# Tuning an antibody Fv against a Bacteroidota DUF559 domain-containing protein

Target sequence: MSDMFFGASAEIKRRAKELRKMLTPVEKVLWEVLRNRQLNELKLRRQHPISRFIVDFYCHEHQLIVEVDGEVHLDIDQKERDEGRTFELEELGLKVIRFTNKEVYSDLENVLRKIVSTCKDE

Starting Fv: VH: QVQLVESGGGLVQPGGSLRLSCAASGFTIRLVGVSWVRQAPGKGLEWVSAIPSGIPITYYADSVKGRFTISRDNSKNTLYLQMNSLRAEDTAVYYCARPHSSEGSPDSLGVWGQGTLVTVSS VL: QSALTQPASVSGSPGQSITISCTGTSSDIGNDDGLSWYQQHPGKAPKLMIYGVSKRPSGVSNRFSGSKSGNTASLTISGLQAGDEADYYCSSAYDNGLTYVFGTGTKVEIK

Modelled complex:
Amino acid sequence: MSDMFFGASAEIKRRAKELRKMLTPVEKVLWEVLRNRQLNELKLRRQHPISRFIVDFYCHEHQLIVEVDGEVHLDIDQKERDEGRTFELEELGLKVIRFTNKEVYSDLENVLRKIVSTCKDE
Amino acid sequence: QVQLVESGGGLVQPGGSLRLSCAASGFTIRLVGVSWVRQAPGKGLEWVSAIPSGIPITYYADSVKGRFTISRDNSKNTLYLQMNSLRAEDTAVYYCARPHSSEGSPDSLGVWGQGTLVTVSS
Amino acid sequence: QSALTQPASVSGSPGQSITISCTGTSSDIGNDDGLSWYQQHPGKAPKLMIYGVSKRPSGVSNRFSGSKSGNTASLTISGLQAGDEADYYCSSAYDNGLTYVFGTGTKVEIK
Repeated sequence: MSDMFFGASAEIKRRAKELRKMLTPVEKVLWEVLRNRQLNELKLRRQHPISRFIVDFYCHEHQLIVEVDGEVHLDIDQKERDEGRTFELEELGLKVIRFTNKEVYSDLENVLRKIVSTCKDE
Repeated sequence: QVQLVESGGGLVQPGGSLRLSCAASGFTIRLVGVSWVRQAPGKGLEWVSAIPSGIPITYYADSVKGRFTISRDNSKNTLYLQMNSLRAEDTAVYYCARPHSSEGSPDSLGVWGQGTLVTVSS
Repeated sequence: QSALTQPASVSGSPGQSITISCTGTSSDIGNDDGLSWYQQHPGKAPKLMIYGVSKRPSGVSNRFSGSKSGNTASLTISGLQAGDEADYYCSSAYDNGLTYVFGTGTKVEIK
């Protein structure tokens, strides 16, 4: 049985449980079409603890992380922190794909297509 | 093929009401943000209203707030624009539009219907 | 929301290049890459020609190119042809790509 927490502490797991009680509006839009294996039978978990991080959505079968980020990547400091997070997660053998709020609200069809295609490219 | 078809335009007196429909085919209307855009005779394009992917949060141009209501019926794969308290300046061809189906372009309107004419006159 | 400013008309001869300007604010154009261009022939719906300032959808000729400098975006049509005679609109998107402001429109005339 593969470890799907990658060494996450009890505290990180507790914080993830609290975060699962609340969804941002954009996460709610995406979760409504991902939950219950609705997208190509993929099992996605939301607010999933991995290492020292809590990720927006995680598919263990494909080792895929899906994150929804706001329009904040023009800030150089935020961009560097996101790149460091991505580097650490990729060093664990995980794939990370990111979508903006804009992509989810305007073109959810394309978001879902990219999730499926990333899983197929293994 | 991805297609949008508007209907319900016609002649109406000032103060009257009219409901426009935008029937979608080749895609699931809940999965994309869809806009109404209008064009008065001999004039430019004016964005009117939009509804995002997945959730019924609605957006309106100031010129139509309080008079127009956008809605979506997912079971009929159809977008609506209810227009009340119509004025002569609402006379226009009304288009529905969405992001391009294959380009991943959430900041643009890549698929348009043919338009439906609304004429408001005494 | 103020419309983006475009010249009312631009004319050119067959085979020439023309450029249409679209001027707004830094929040419309200068600091945002969500600028698009539309072509509209009489009696027809608009057609997306350029998105993301400079990207072309599939099926749009490489004679059409987009760019920006400061708060002004530009659409360039090279090798002008009779079929390019139409109205052209720029547009910026706001509110997560859900609201739009269009330019005032430019009529391209072939002389």

The site is mostly helical, spanning target Asn101 to Arg113 and a patch around Val29, Glu32 and Val33. Binder residues are marked HC (heavy chain) or LC (light chain) and numbered sequentially along each chain; unmarked residues are the target's. All structures and binding outcomes are computational estimates, and none has been measured. Each variant is compared with the running best, initially the starting Fv.

## The loops around Tyr105 and Ser106

Does HC Val32→Ala + HC Ser53→Tyr favour or disfavour binding?

It is predicted to disfavour binding strongly. HC Val32, in CDR-H1, only grazes the target, whereas HC Ser53, in CDR-H2, hydrogen-bonds to the backbone of Val104 and Tyr105 and rests against Tyr105 and Leu108. The variant cannot be placed reliably. A tyrosine ring may not fit so close to the helix, though neither mutation is tested alone.

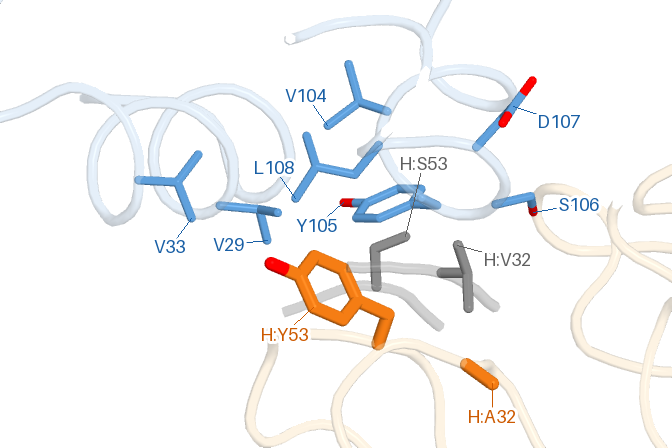
HC Val32→Ala + HC Ser53→Tyr near Val104, Tyr105 and Leu108, with old side chains gray, new ones orange and target residues blue. Only one of the repeated predictions is pictured each time, with dashes for its possible hydrogen bonds; some don't hold up in repeat predictions, and the text doesn't count them.

Would LC Asn96→Lys + LC Gly97→Pro make the binder better?

Probably not; predicted binding looks unchanged. Both CDR-L3 positions lose their backbone hydrogen bonds to Ser106. The lysine also gives up asparagine's contacts with Asn101, Lys102 and Tyr105, while the proline settles against Tyr105. These hydrogen bonds appear replaceable.

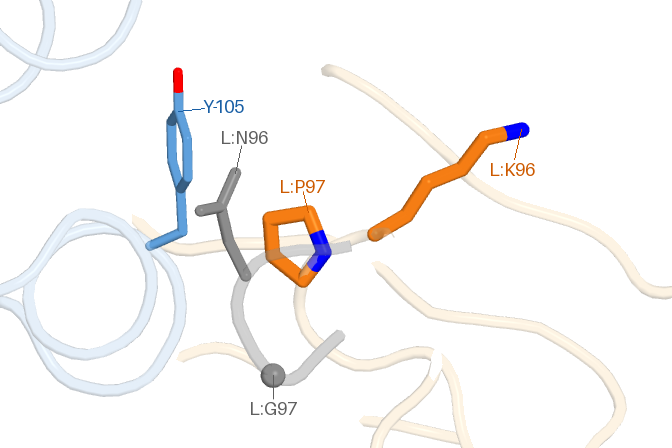
LC Asn96→Lys + LC Gly97→Pro beside Tyr105, with the old binder overlaid on the new pose.

## CDR-H1 and the CDR3 loops along the helices

Can I order HC Leu31→Phe + HC Gly104→Asn without worrying about losing binding?

Yes, binding is expected to hold steady. In CDR-H1, phenylalanine keeps leucine's backbone hydrogen bonds to Leu108 and Glu109, still lies against those residues and Leu112, and also reaches Val33. In CDR-H3, asparagine hydrogen-bonds to Glu103 and Asn110. Lost contacts at Ser106 may offset these additions.

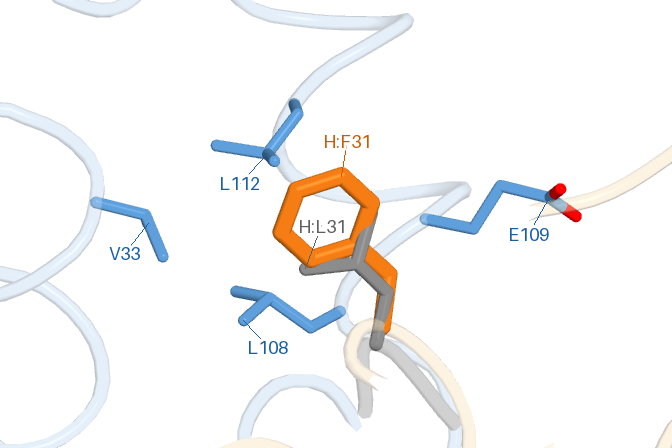
HC Leu31→Phe among Val33, Leu108, Glu109 and Leu112.

Should HC Gly33→His + LC Gly97→Pro go into the affinity-maturation round?

It is optional; modelled binding seems unaffected. Histidine preserves the CDR-H1 backbone hydrogen bond to Ser106 and adds packing there, while the proline loses hold of the target. HC Thr28 gains hydrogen bonds to Glu109 as HC Arg98 loses its salt bridge to it, so the changes may cancel.

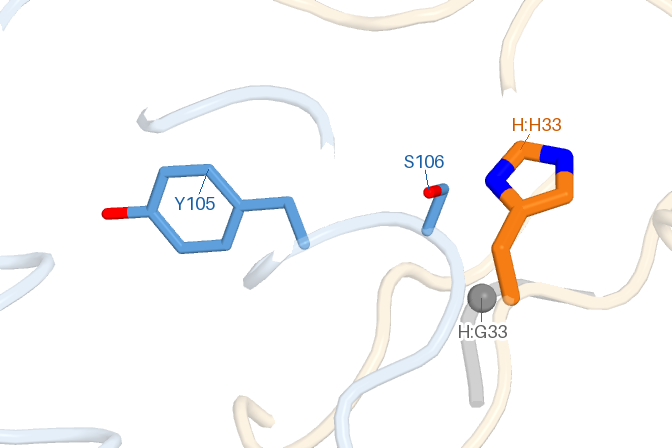
HC Gly33→His beside Tyr105 and Ser106.

Is binding favoured or disfavoured by HC Gly33→Thr + HC His100→Ala?

It is heavily disfavoured in the prediction. HC Gly33 bonds to the Ser106 backbone, and HC His100, in CDR-H3, merely brushes Asp107; the variant yields no trustworthy complex to compare. Since histidine fits at HC 33, size alone is an unlikely cause. Threonine's branching near the backbone may be responsible, or HC His100 may support its loop.

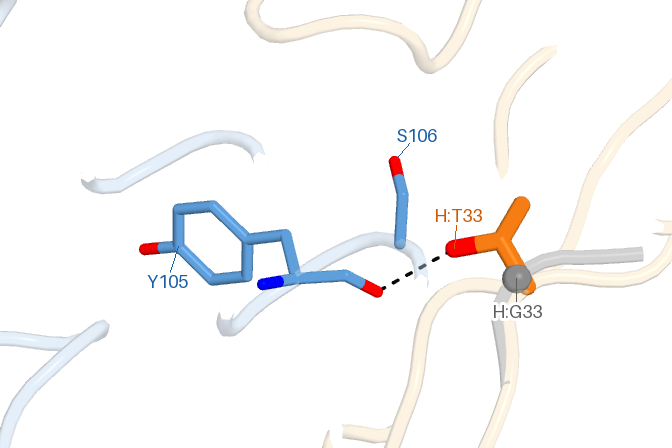
HC Gly33→Thr beside Tyr105 and Ser106.

Would HC Arg98→Glu + HC Ser101→Pro improve the binder?

Probably not; computed binding looks far worse. In CDR-H3, HC Arg98 forms a salt bridge with Glu109, and the HC Ser101 backbone hydrogen-bonds to Arg113. No dependable pose emerges after the change. Glutamate plausibly repels Glu109 and Asp107, and proline may distort the loop.

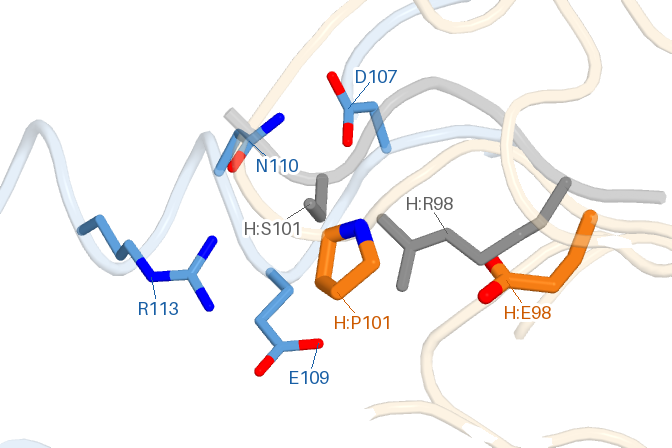
HC Arg98→Glu + HC Ser101→Pro near Asp107, Glu109 and Arg113.

Can I order HC Arg30→Asn + HC Leu31→Tyr without sacrificing binding?

Yes, predicted binding stays about level. HC Arg30, in CDR-H1, has only a glancing contact with Val33 to lose. Tyrosine, like phenylalanine, retains leucine's contacts and extends to Val33, suggesting room for an aromatic ring but little reward.

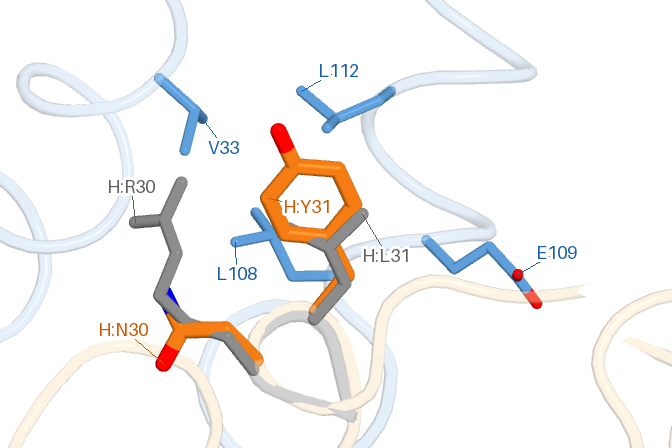
HC Arg30→Asn + HC Leu31→Tyr near Val33, Leu108 and Leu112.

Does HC Leu31→His + LC Leu98→Ile belong in the affinity-maturation round?

No; it seems to undermine modelled binding. Histidine keeps leucine's partners, and the CDR-L3 isoleucine stays on Tyr105 while adding Ser106. A backbone hydrogen bond to Ser106 passes from LC Asn96 to HC Pro106. These contacts do not explain the drop, though polar histidine may suit Leu108 and Leu112 poorly.

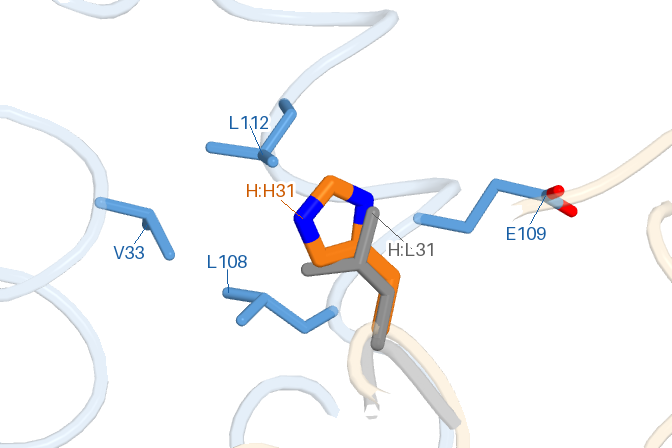
HC Leu31→His among Val33, Leu108, Glu109 and Leu112.

## The heavy-chain loops from Val29 to Glu109

Does HC Gly54→Val + HC Ser102→Gly favour or disfavour binding?

It is predicted to favour binding, and it replaces the starting Fv as the running best. In CDR-H2, glycine scarcely reaches Val29, whereas valine packs against Val29 and Glu32, plausibly burying more nonpolar surface. In CDR-H3, the new glycine gains a backbone hydrogen bond to Asp107 where serine has no lasting contact. Some Ser106 contacts disappear. Either mutation could contribute, and both carry forward.

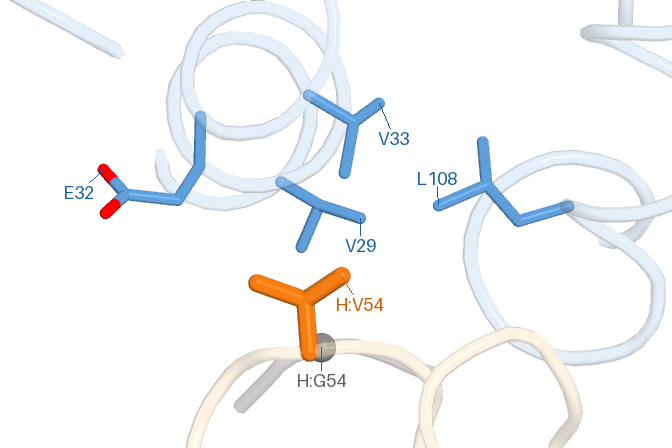
HC Gly54→Val near Val29, Glu32 and Val33.

Would HC Leu31→Val + HC Arg98→His make a better binder?

Probably not; predicted binding looks much worse. The shorter valine keeps the backbone hydrogen bonds but no longer reaches Leu112. HC Arg98 only skims Asp107 and Glu109 in this running best, and histidine loses even that. The bond from HC Gly102 to Asp107 also goes. Reduced reach at either position could be the cause.

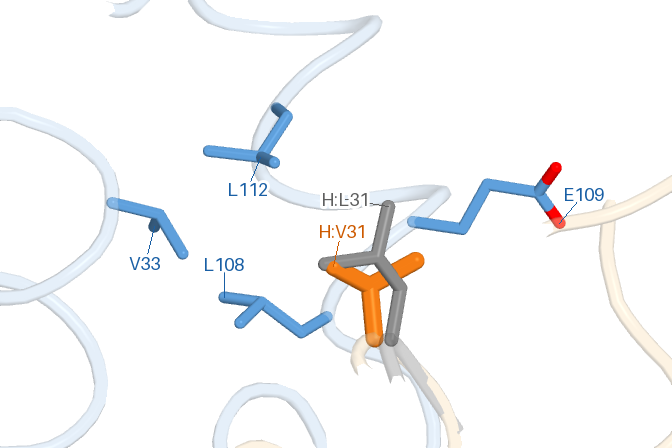
HC Leu31→Val among Val33, Leu108, Glu109 and Leu112.

Can I order HC Ser53→Tyr + LC Gly97→Ala and count on keeping binding?

No, binding is expected to drop sharply. LC Gly97 now hardly meets Lys102 and Ser106, while HC Ser53 still bonds to the backbone of Val104 and Tyr105. The variant's placement is uncertain. Both variants with this tyrosine fare badly, which points to crowding at HC 53 without proving it.

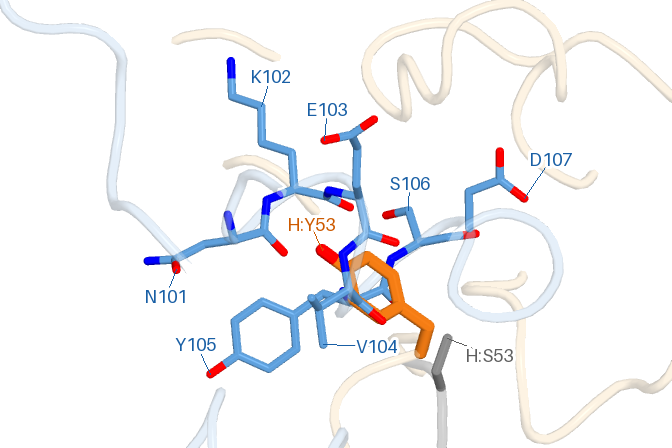
HC Ser53→Tyr near Val104, Tyr105 and Ser106, with the variant overlaid on the earlier design's pose.

## The contacts at Ser106, Asp107 and Glu109

Should HC Arg98→His + HC Gly102→Leu go forward to affinity maturation?

No; it appears to weaken computed binding. Histidine again fails to engage the acidic residues, and leucine forfeits glycine's backbone bond to Asp107 without finding a partner. HC Ser101 also loses its hydrogen bond to Arg113, and HC Ser53 its packing against Tyr105, suggesting a wider disturbance.

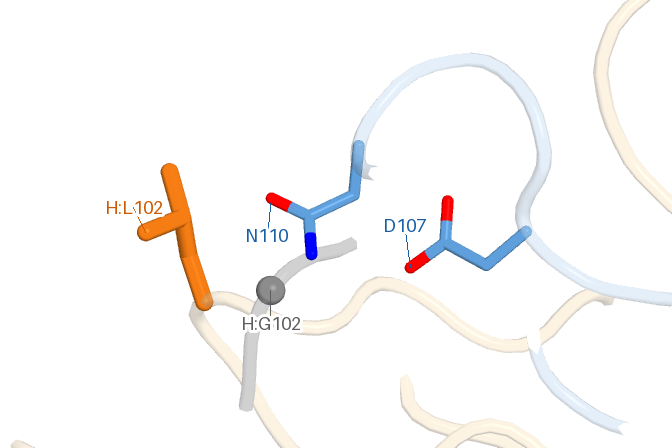
HC Gly102→Leu near Asp107 and Asn110.

Does HC Gly33→Ala + HC Gly102→Ser work for or against binding?

It favours binding in the prediction and becomes the running best. Alanine keeps the backbone hydrogen bond to Ser106 and adds packing there, presumably through its methyl group. Restoring HC Ser102 removes the bond to Asp107, while LC Gly97 regains its bond to Ser106. Alanine is a plausible source of the gain, and the Asp107 bond appears dispensable.

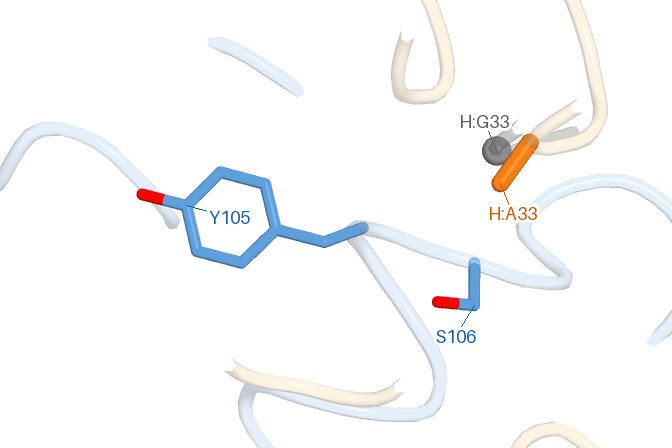
HC Gly33→Ala beside Tyr105 and Ser106.

Would HC Phe27→Tyr + HC Arg98→Lys make the binder better?

Probably not; modelled binding looks far worse. Either ring at HC 27, in CDR-H1, only grazes Glu109. In this running best HC Arg98 forms its salt bridge with Glu109, but lysine makes no stable contact, and HC Ser101 loses its backbone bond to Arg113. Positive charge may be insufficient without arginine's reach and broad guanidinium group, although the tyrosine could share the blame.

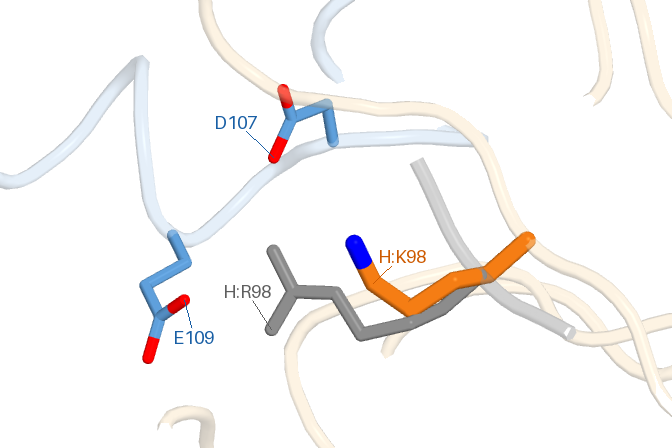
HC Arg98→Lys near Asp107 and Glu109.

## The whole interface

The best design overall carries HC Gly33→Ala + HC Gly54→Val and is predicted to bind far better than the starting Fv, with a confidently modelled interface.

Its sequence: VH: QVQLVESGGGLVQPGGSLRLSCAASGFTIRLVAVSWVRQAPGKGLEWVSAIPSVIPITYYADSVKGRFTISRDNSKNTLYLQMNSLRAEDTAVYYCARPHSSEGSPDSLGVWGQGTLVTVSS VL: QSALTQPASVSGSPGQSITISCTGTSSDIGNDDGLSWYQQHPGKAPKLMIYGVSKRPSGVSNRFSGSKSGNTASLTISGLQAGDEADYYCSSAYDNGLTYVFGTGTKVEIK

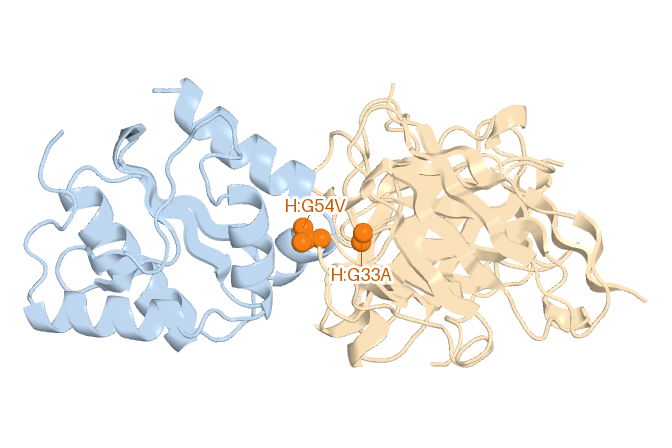
The final complex, with the target pale blue, the binder pale orange, and the side chains of HC Ala33 and HC Val54 as orange spheres.

The predictions favour a binder that hydrogen-bonds to the target's backbone through HC 31, HC 33 and HC 53. They favour small nonpolar additions nearby: alanine at HC 33 against Ser106, and valine at HC 54 against Val29 and Glu32. HC 53 appears to need a small polar residue such as serine, HC 31 a leucine, phenylalanine or tyrosine reaching Leu112, and HC 98 an arginine facing Glu109. HC Asp107 pairs with target Lys102, and HC Ser101 bonds to Arg113, while CDR-L3 seems more accommodating.

Although the mutations all come in pairs, the predictions argue against tyrosine at HC 53, threonine at HC 33, valine or histidine at HC 31, and replacing HC Arg98, even with lysine.